# A helical minibinder against bacterial inorganic pyrophosphatase

A phenylalanine, set in a surface loop just after a proline and an isoleucine, marks this site on bacterial inorganic pyrophosphatase. Around it lie further loops and a stretch of helix, mixing hydrocarbon with charged side chains. The binder is a helical protein of 79 residues. All structures and effects on binding described here are computed, plausible estimates rather than measurements.

Target sequence: MDFKAFIEIPLNSNIKYEVDEETGELTVDRFLHTAMSYPFNYGYVKGTKGKDDDPLDVCIFSSLPVTPGVVMKCHAIGLLEMEDEGGIDTKIFAVPDKKIDPIFGVWTNIKDVPEIILLRTKHFFDHMKELEPGKWVKTGEFKDAPEAEKEIDASKNK

Starting binder: GSDEEEYELVLYYIAMMPQTYRNYFGNDEGYDDDILAYFFEEFFRQTIRVILEDKGIDVDDFTDEDFEYFFELFRELAQ

Computed backbone of the complex, before any changes:
């Protein structure tokens, strides 16, 4: 399933950027408190809204960091359910279209992703809020591409 | 020899691996061969298998000696 992702945070960023949906401005939400950086490009799936009226979040593995504020054609490879102090949170996982990234774009499902990359991803989420008082994250297990596609379809704007 | 075009395809992807290595393992402290070999085994070999399968090529057409050669090239390019 192909979709367009709006990129908010580039791979290796120490800064959490976020689009203000009322103004359309890309803003700095905060600097990360840990020494870690984002192990993927991060943003949202265009044309979606979840129950909280926010678009679906997406994490994109790619060969290069992607400039914030751009749109990239991607396809889903899986999802990760997690819980934080605010409840259940679901992240879509994707790669760029194969014409954009001929290395990562060949992945079609979470099982194609080298285990070390999945481990680094879970480690990042499990620890990224660790130094922020009263905040926490606990990741579940990765689910496959059909599960991610179902979530995207369920969240498409009407 | 046997499938020079297949070798050239693998070499093409090896040439992009140093940047991918730095983006995901992000340490510039001069890695030893064990760390480079770990990345090669855990990332490159799995990724190249998926790429070759997408093109209808059996990764088992390559021997362990072929992959030792590919690792040597990766190590040289990662400098």
């Amino acid at each position: 399933m192909d979709f367009k992702a709006f990129i908010e945070i580039p791979l290796n960023s120490n800064i959490k950027y976020e689009v203000d949906e009322e103004t359309g401005e890309l803003t700095v939400d905060r600097f990360l408190h840990t020494a870690m950086s984002y192990p993927f490009n991060y943003g949202y799936v265009k044309g979606t809204k979840g129950k909280d009226d926010d678009p679906l979040d997406v994490c994109i593995f790619s060969s290069l960091p992607v400039t914030p504020g751009v749109v990239m054609k991607c396809h889903a490879i899986g999802l990760l359910e997690m819980e934080d102090e605010g409840g259940i949170d679901t992240k879509i996982f994707a790669v760029p279209d194969k014409k954009i990234d001929p290395i990562f774009g060949v992945w079609t499902n979470i099982k194609d992703v080298p285990e070390i990359i999945l481990l680094r991803t879970k480690h990042f989420f499990d620890h990224m809020k660790e130094l922020e008082p009263g905040k926490w994250v606990k990741t579940g297990e990765f689910k496959d591409a059909p599960e991610a596609e179902k979530e995207i379809d369920a969240s498409k704007n009407k | 020899g046997s499938d020079e075009e297949e070798y050239e395809l693998v070499l093409y992807y090896i040439a992009m691996m140093p940047q991918t290595y730095r983006n995901y393992f992000g340490n510039d402290e001069g890695y030893d061969d064990d760390i480079l070999a770990y990345f090669f085994e855990e990332f490159f070999r799995q990724t190249i298998r998926v790429i070759l399968e997408d093109k209808g090529i059996d990764v088992d057409d390559f021997t362990d000696e072929d992959f030792e050669y590919f690792f040597e090239l990766f190590r040289e390019l990662a400098q």

The binder's first helix runs past target I103 and F104 toward L11 and S62, while its second faces target V106, P114 and I116. Every substitution is in the binder, and each design is compared with the baseline, the best design up to that point.

## Y12A + Y24A

With Y12A + Y24A, predicted affinity falls. Binder Y12 only grazes target P102, but Y24 lies against target L11, F104 and I117 and hydrogen-bonds to the backbone of S62, while its own backbone bonds to R120. The variant cannot be placed reliably. Losing the Y24 ring is the likelier cause, though the pair does not separate the effects.

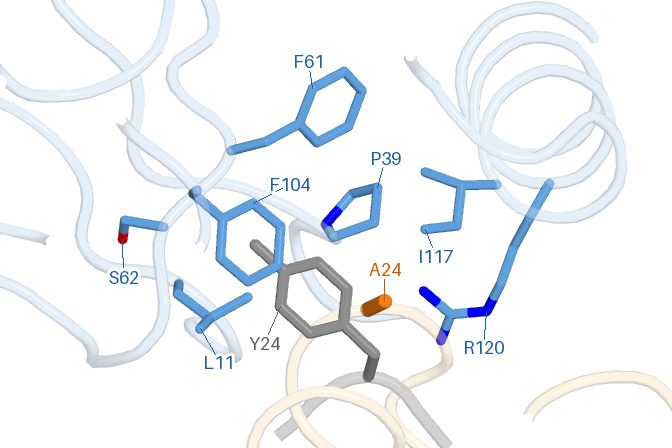
Y24A beside target L11, S62, F104, I117 and R120, with the old side chain gray, the new one orange and target residues blue. The close-ups each come from a single predicted structure, whose polar contacts are dashed; some don't hold up in repeat predictions, and the text doesn't count them.

## I51V

I51V underperforms in silico. Binder I51, on the second helix, rests against target V106, and with valine the binding mode becomes uncertain. Both residues are branched and hydrophobic, so isoleucine's extra carbon probably supplies needed reach or helps brace the binder.

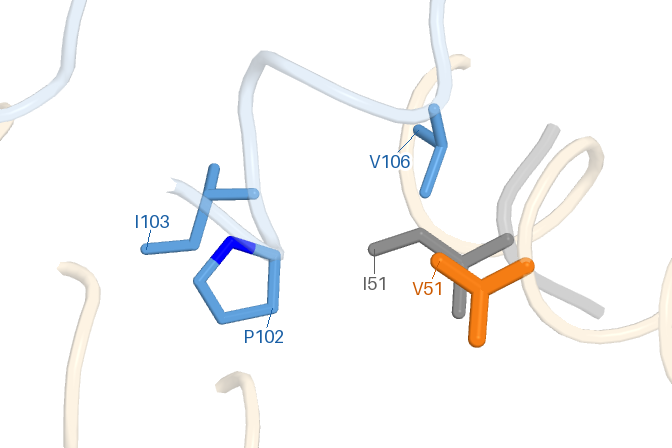
I51V near target P102, I103 and V106.

## T20L + Y24P + T47Y

T20L + Y24P + T47Y is predicted to bind more weakly. Binder T20 meets target F104, and T47 skims target I103, W107 and P114. Larger residues could crowd either spot, while proline at 24 removes the ring and constrains the backbone. No dependable complex emerges to distinguish these possibilities.

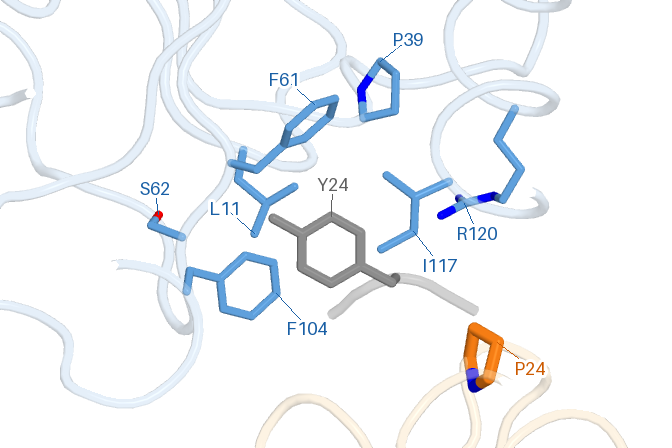
Y24P laid onto the earlier design's pose, among target L11, S62, F104 and R120.

## Y24T + I51V

The combination Y24T + I51V ranks worse. Threonine keeps a hydroxyl but is presumably too short to span target L11 and F104 or reach the S62 backbone. The pose is unresolved, and since I51V is unfavorable alone, threonine's share is unknown.

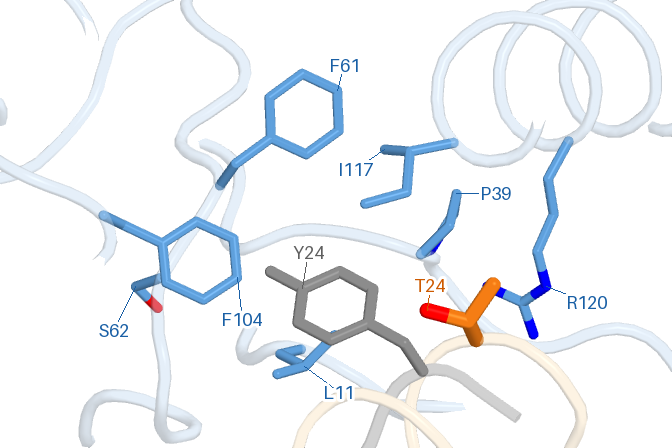
Y24T with target L11, S62, F104 and I117.

## N23Y + F43L

The modelled interaction gets weaker with N23Y + F43L. Binder N23 touches target L11 and forms hydrogen bonds with N12 and the S63 backbone, while binder F43 covers target F104, W107, P114 and I117. Tyrosine may be too bulky for the polar niche, or leucine too small for the hydrophobic patch. The variant has no clear placement.

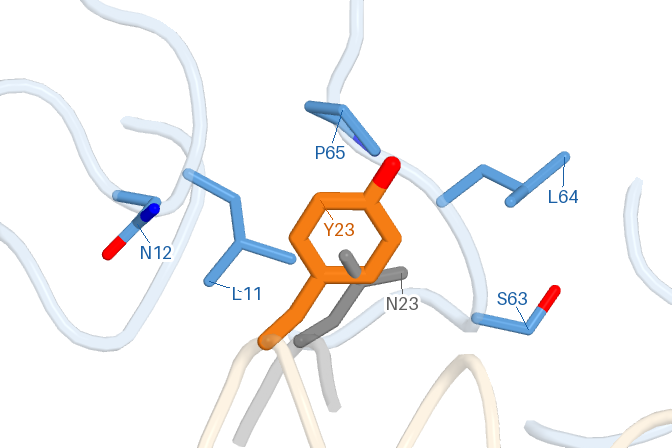
N23Y next to target L11, N12, S63 and P65.

## E42G + F43M

For E42G + F43M, predicted affinity drops. Binder E42 only brushes target P114 and I116, but glycine can loosen a helix, and methionine replaces the flat F43 ring with a flexible chain. Either could explain why no convincing pose appears.

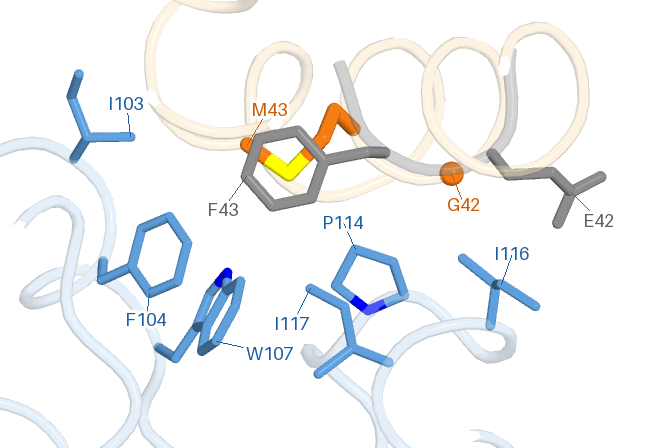
F43M and E42G facing target F104, W107, P114, I116 and I117.

## Y24E

Y24E ranks below the baseline and yields no trustworthy complex. This substitution isolates position 24. Glutamate can accept hydrogen bonds, but it cannot donate one as the tyrosine hydroxyl can, and it would put a charge among target L11, F104 and I117. The pocket appears to prefer a large, neutral side chain.

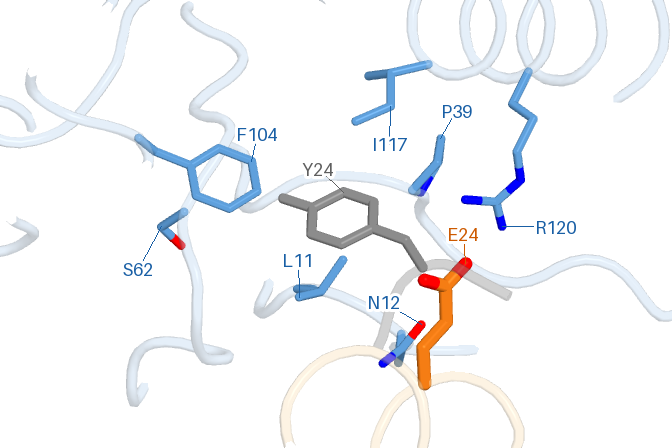
Y24E superimposed on the earlier design's pose, with target L11, S62, F104 and I117.

## Q46P + E53R

Q46P + E53R outperforms the baseline in silico, and both substitutions are carried forward. Binder Q46 hydrogen-bonds to the backbone of target K111 and D112; proline gives up those bonds but keeps the contact with target P114. Binder E53 has no consistent partner, whereas R53 forms a salt bridge with target D112. Reversing the charge near an aspartate is an attractive explanation, but proline may contribute too.

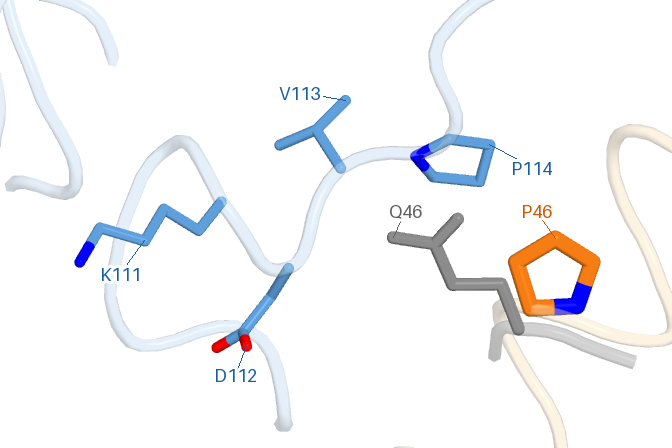
Q46P alongside target K111, D112, V113 and P114.

## T20A + F39Y

Predicted affinity rises with T20A + F39Y, which becomes the baseline. Binder A20 sits against target S63, where threonine meets F104, and Y39 makes a glancing contact with target I116 that F39 lacks.

The rest of the interface shifts. Binder F25 gains target R120 and binder D54 gains V106, while packing is lost between binder Y24, Y38 and F43 and target R120, I116 and W107, respectively. A smaller residue at 20 may let the helix settle differently, although neither substitution is tested alone.

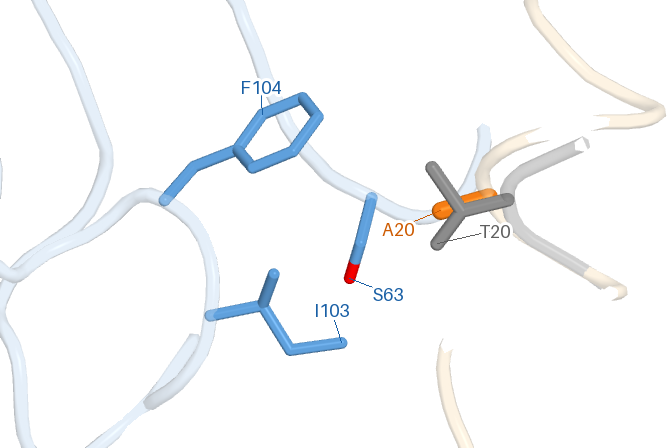
T20A near target S63, I103 and F104.

## E42G + D54N

E42G + D54N is predicted to bind far more weakly. Binder D54 lies against target V106 and forms a salt bridge with K98. Asparagine has nearly the same shape but no charge, so it cannot preserve that ion pair. The pose becomes unreliable, and glycine at 42 may share responsibility.

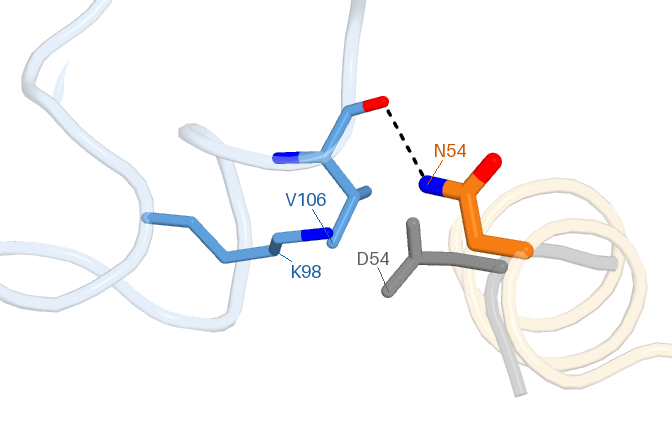
D54N with target K98 and V106.

## Y24F + F43Y + R53K

Y24F + F43Y + R53K ranks far worse. Each change looks conservative. Yet F24 lacks the hydroxyl for the target S62 backbone, Y43 adds one to the greasy surface of target F104 and I117, and K53 replaces the guanidinium that pairs with target D112. With no settled pose, the cost cannot be apportioned.

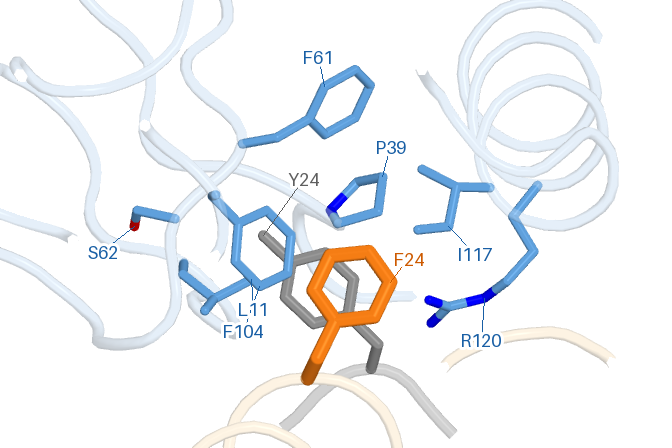
Y24F among target L11, F61, S62, F104 and R120.

## T47V

T47V strengthens the modelled interaction and is kept. Binder T47 is only loosely in touch with target I103, W107 and P114, whereas valine makes firm contact with P114. Exchanging a hydroxyl for a methyl preserves the shape, so the gain probably comes from better matching a nonpolar surface.

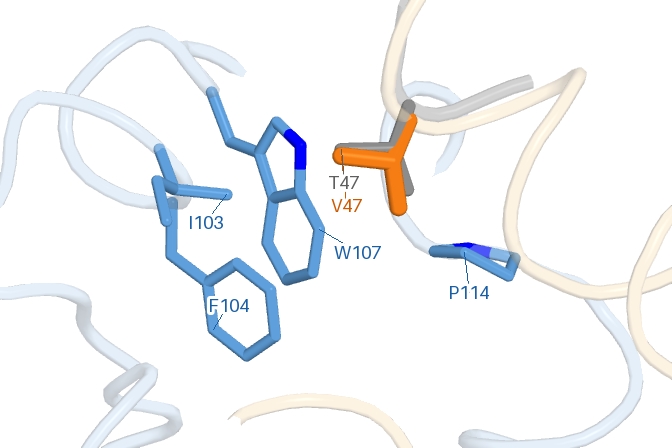
T47V facing target I103, F104, W107 and P114.

## S2P + P18A + E68D

S2P + P18A + E68D is predicted to bind more tightly, and all three join the baseline. They lie in the binder's opening loop, first helix and third helix, and none touches the target consistently before or after. Elsewhere, binder Y13 and M17 gain packing with target I103, and A20 with F104. Removing a proline might reseat the first helix, but direct contacts at the changed positions do not explain the result.

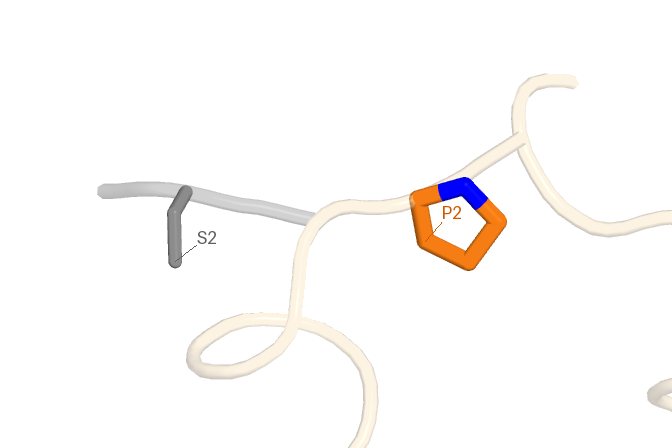
S2P with the old binder laid onto the new pose and no target residue close enough to draw.

## M16G + F25Y

Predicted affinity falls sharply with M16G + F25Y. Binder M16 covers target I103, and F25 nestles against target I116, I117 and R120. Glycine removes a hydrophobic contact and may weaken the helix, while tyrosine brings a hydroxyl into a largely nonpolar spot. The placement is too uncertain to say which matters more.

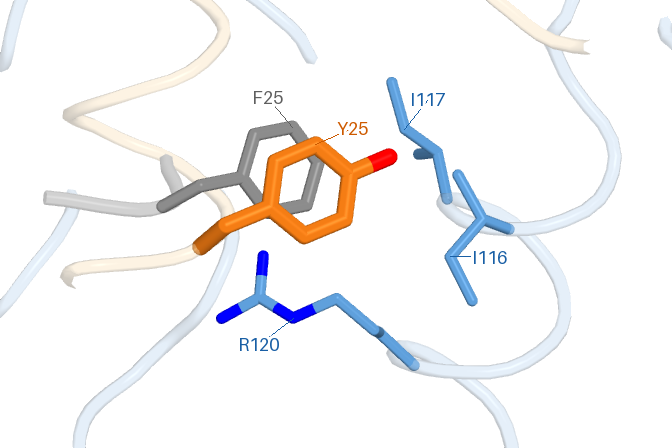
F25Y beside target I116, I117 and R120.

## F25Q

On its own, F25Q underperforms by a wide margin in silico, leaving no well-defined complex. A flexible, polar amide is probably a poor replacement for a ring lying across target I116, I117 and R120.

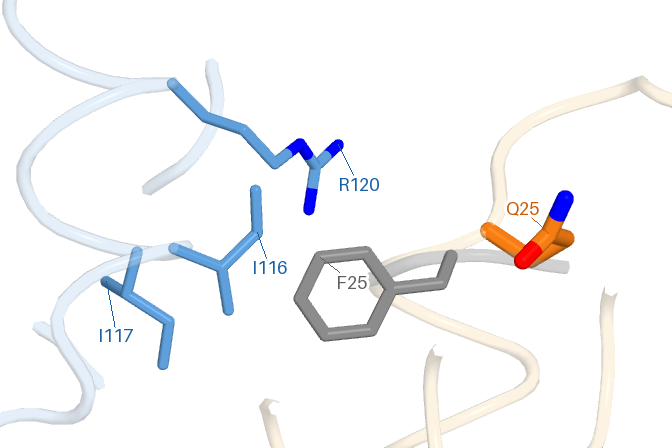
F25Q against target I116, I117 and R120.

## E42S + E65D

E42S + E65D leaves predicted affinity about the same, so the baseline stands. Serine keeps binder E42's contact with target I116, position 65 remains without a steady partner, and binder F25 loses its contact with target I117. The charge at 42 seems dispensable. If glycine contributes to the earlier losses, backbone flexibility is the more plausible reason.

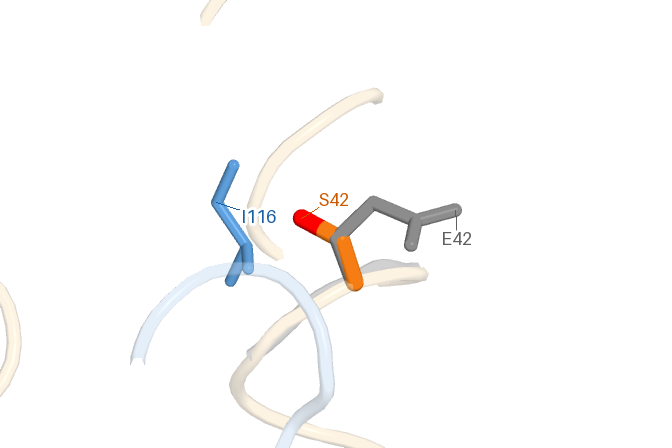
E42S next to target I116.

## Y24T + D54N

The modelled interaction gets much weaker with Y24T + D54N. The pair removes both the ring reaching target L11, S62 and F104 and the charge facing target K98. No reliable pose remains, and either loss could be responsible.

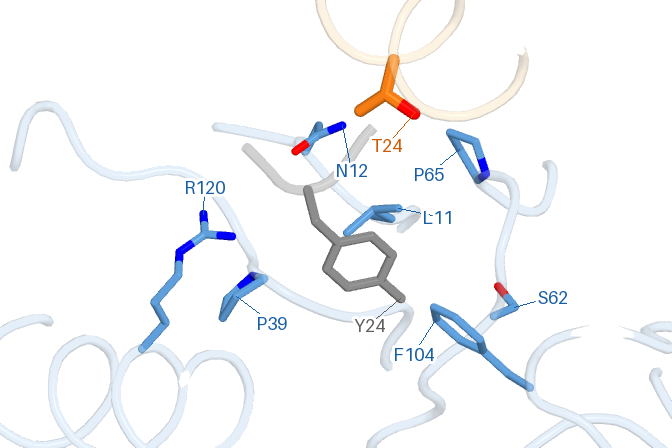
Y24T overlaid on the earlier design's pose, near target L11, S62, F104 and R120.

## N23H + V50D

N23H + V50D ranks much worse, although this complex can be inspected. Binder H23 touches target L11 and P65 and hydrogen-bonds to N12, but loses asparagine's bond to the S63 backbone. Binder V50 contacts target V106, W107 and D112, whereas aspartate only grazes V106, plausibly because its charge suits neither hydrophobic neighbors nor another aspartate.

Binder F43 also loses target F104 and I117, and F25 loses R120. Binder Y24, F25 and V47 pick up target F61, P114 and I103, respectively, but this apparently does not compensate. Neither substitution can be blamed alone.

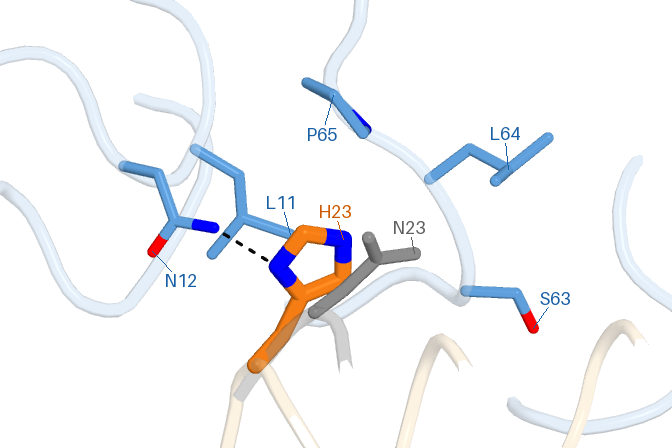
N23H with target L11, N12, S63 and P65.

## Y24K + F25L

With Y24K + F25L, the binder is predicted to hold far more weakly, and its position is unresolved. Both adjacent rings are gone. Lysine would bring positive charge near target L11, F104 and R120, and leucine probably covers less of target I116 and I117.

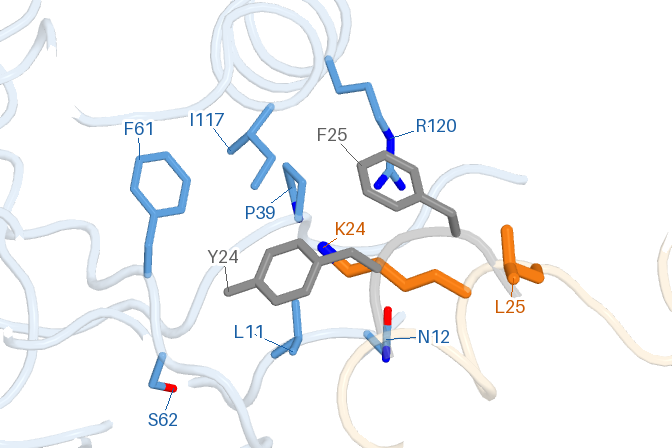
Y24K and F25L laid onto the earlier design's pose, with target L11, S62, I117 and R120.

## What this target wants from a binder

The best design carries S2P + P18A + T20A + F39Y + Q46P + T47V + E53R + E68D. It ranks far better than the start, and its interface is predicted with confidence.

Final binder: GPDEEEYELVLYYIAMMAQAYRNYFGNDEGYDDDILAYYFEEFFRPVIRVILRDKGIDVDDFTDEDFDYFFELFRELAQ

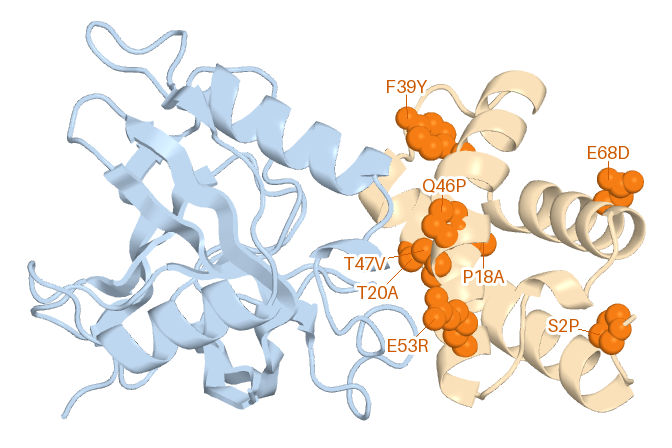
The whole final complex, with the target pale blue, the binder pale orange and side chains that differ from the start shown as orange spheres.

The predictions favor an aromatic center: binder Y24 against target L11 and F104 with a hydrogen bond to the S62 backbone, F25 across I116, I117 and R120, and F43 against F104 and I117. Single substitutions support the first two; the case for F43 rests on combinations.

Around these rings, the models prefer closely fitted nonpolar side chains. Binder Y13, M16, M17 and I51 surround target I103, a small A20 fits by S63 and F104, P46 and V47 meet P114, and V50 covers V106 and W107. At the rim, they favor keeping binder N23 for the target S63 backbone and D54 for target K98. Binder R53 arrives with a predicted gain, though its bridge to target D112 is not among the final steady contacts.

The predictions argue against polar or charged replacements for the central rings and against shortening I51. More tentatively, they disfavor glycine in the interface helices, an acid at 50, neutralizing D54, and adding or removing ring hydroxyls at 24, 25 and 43.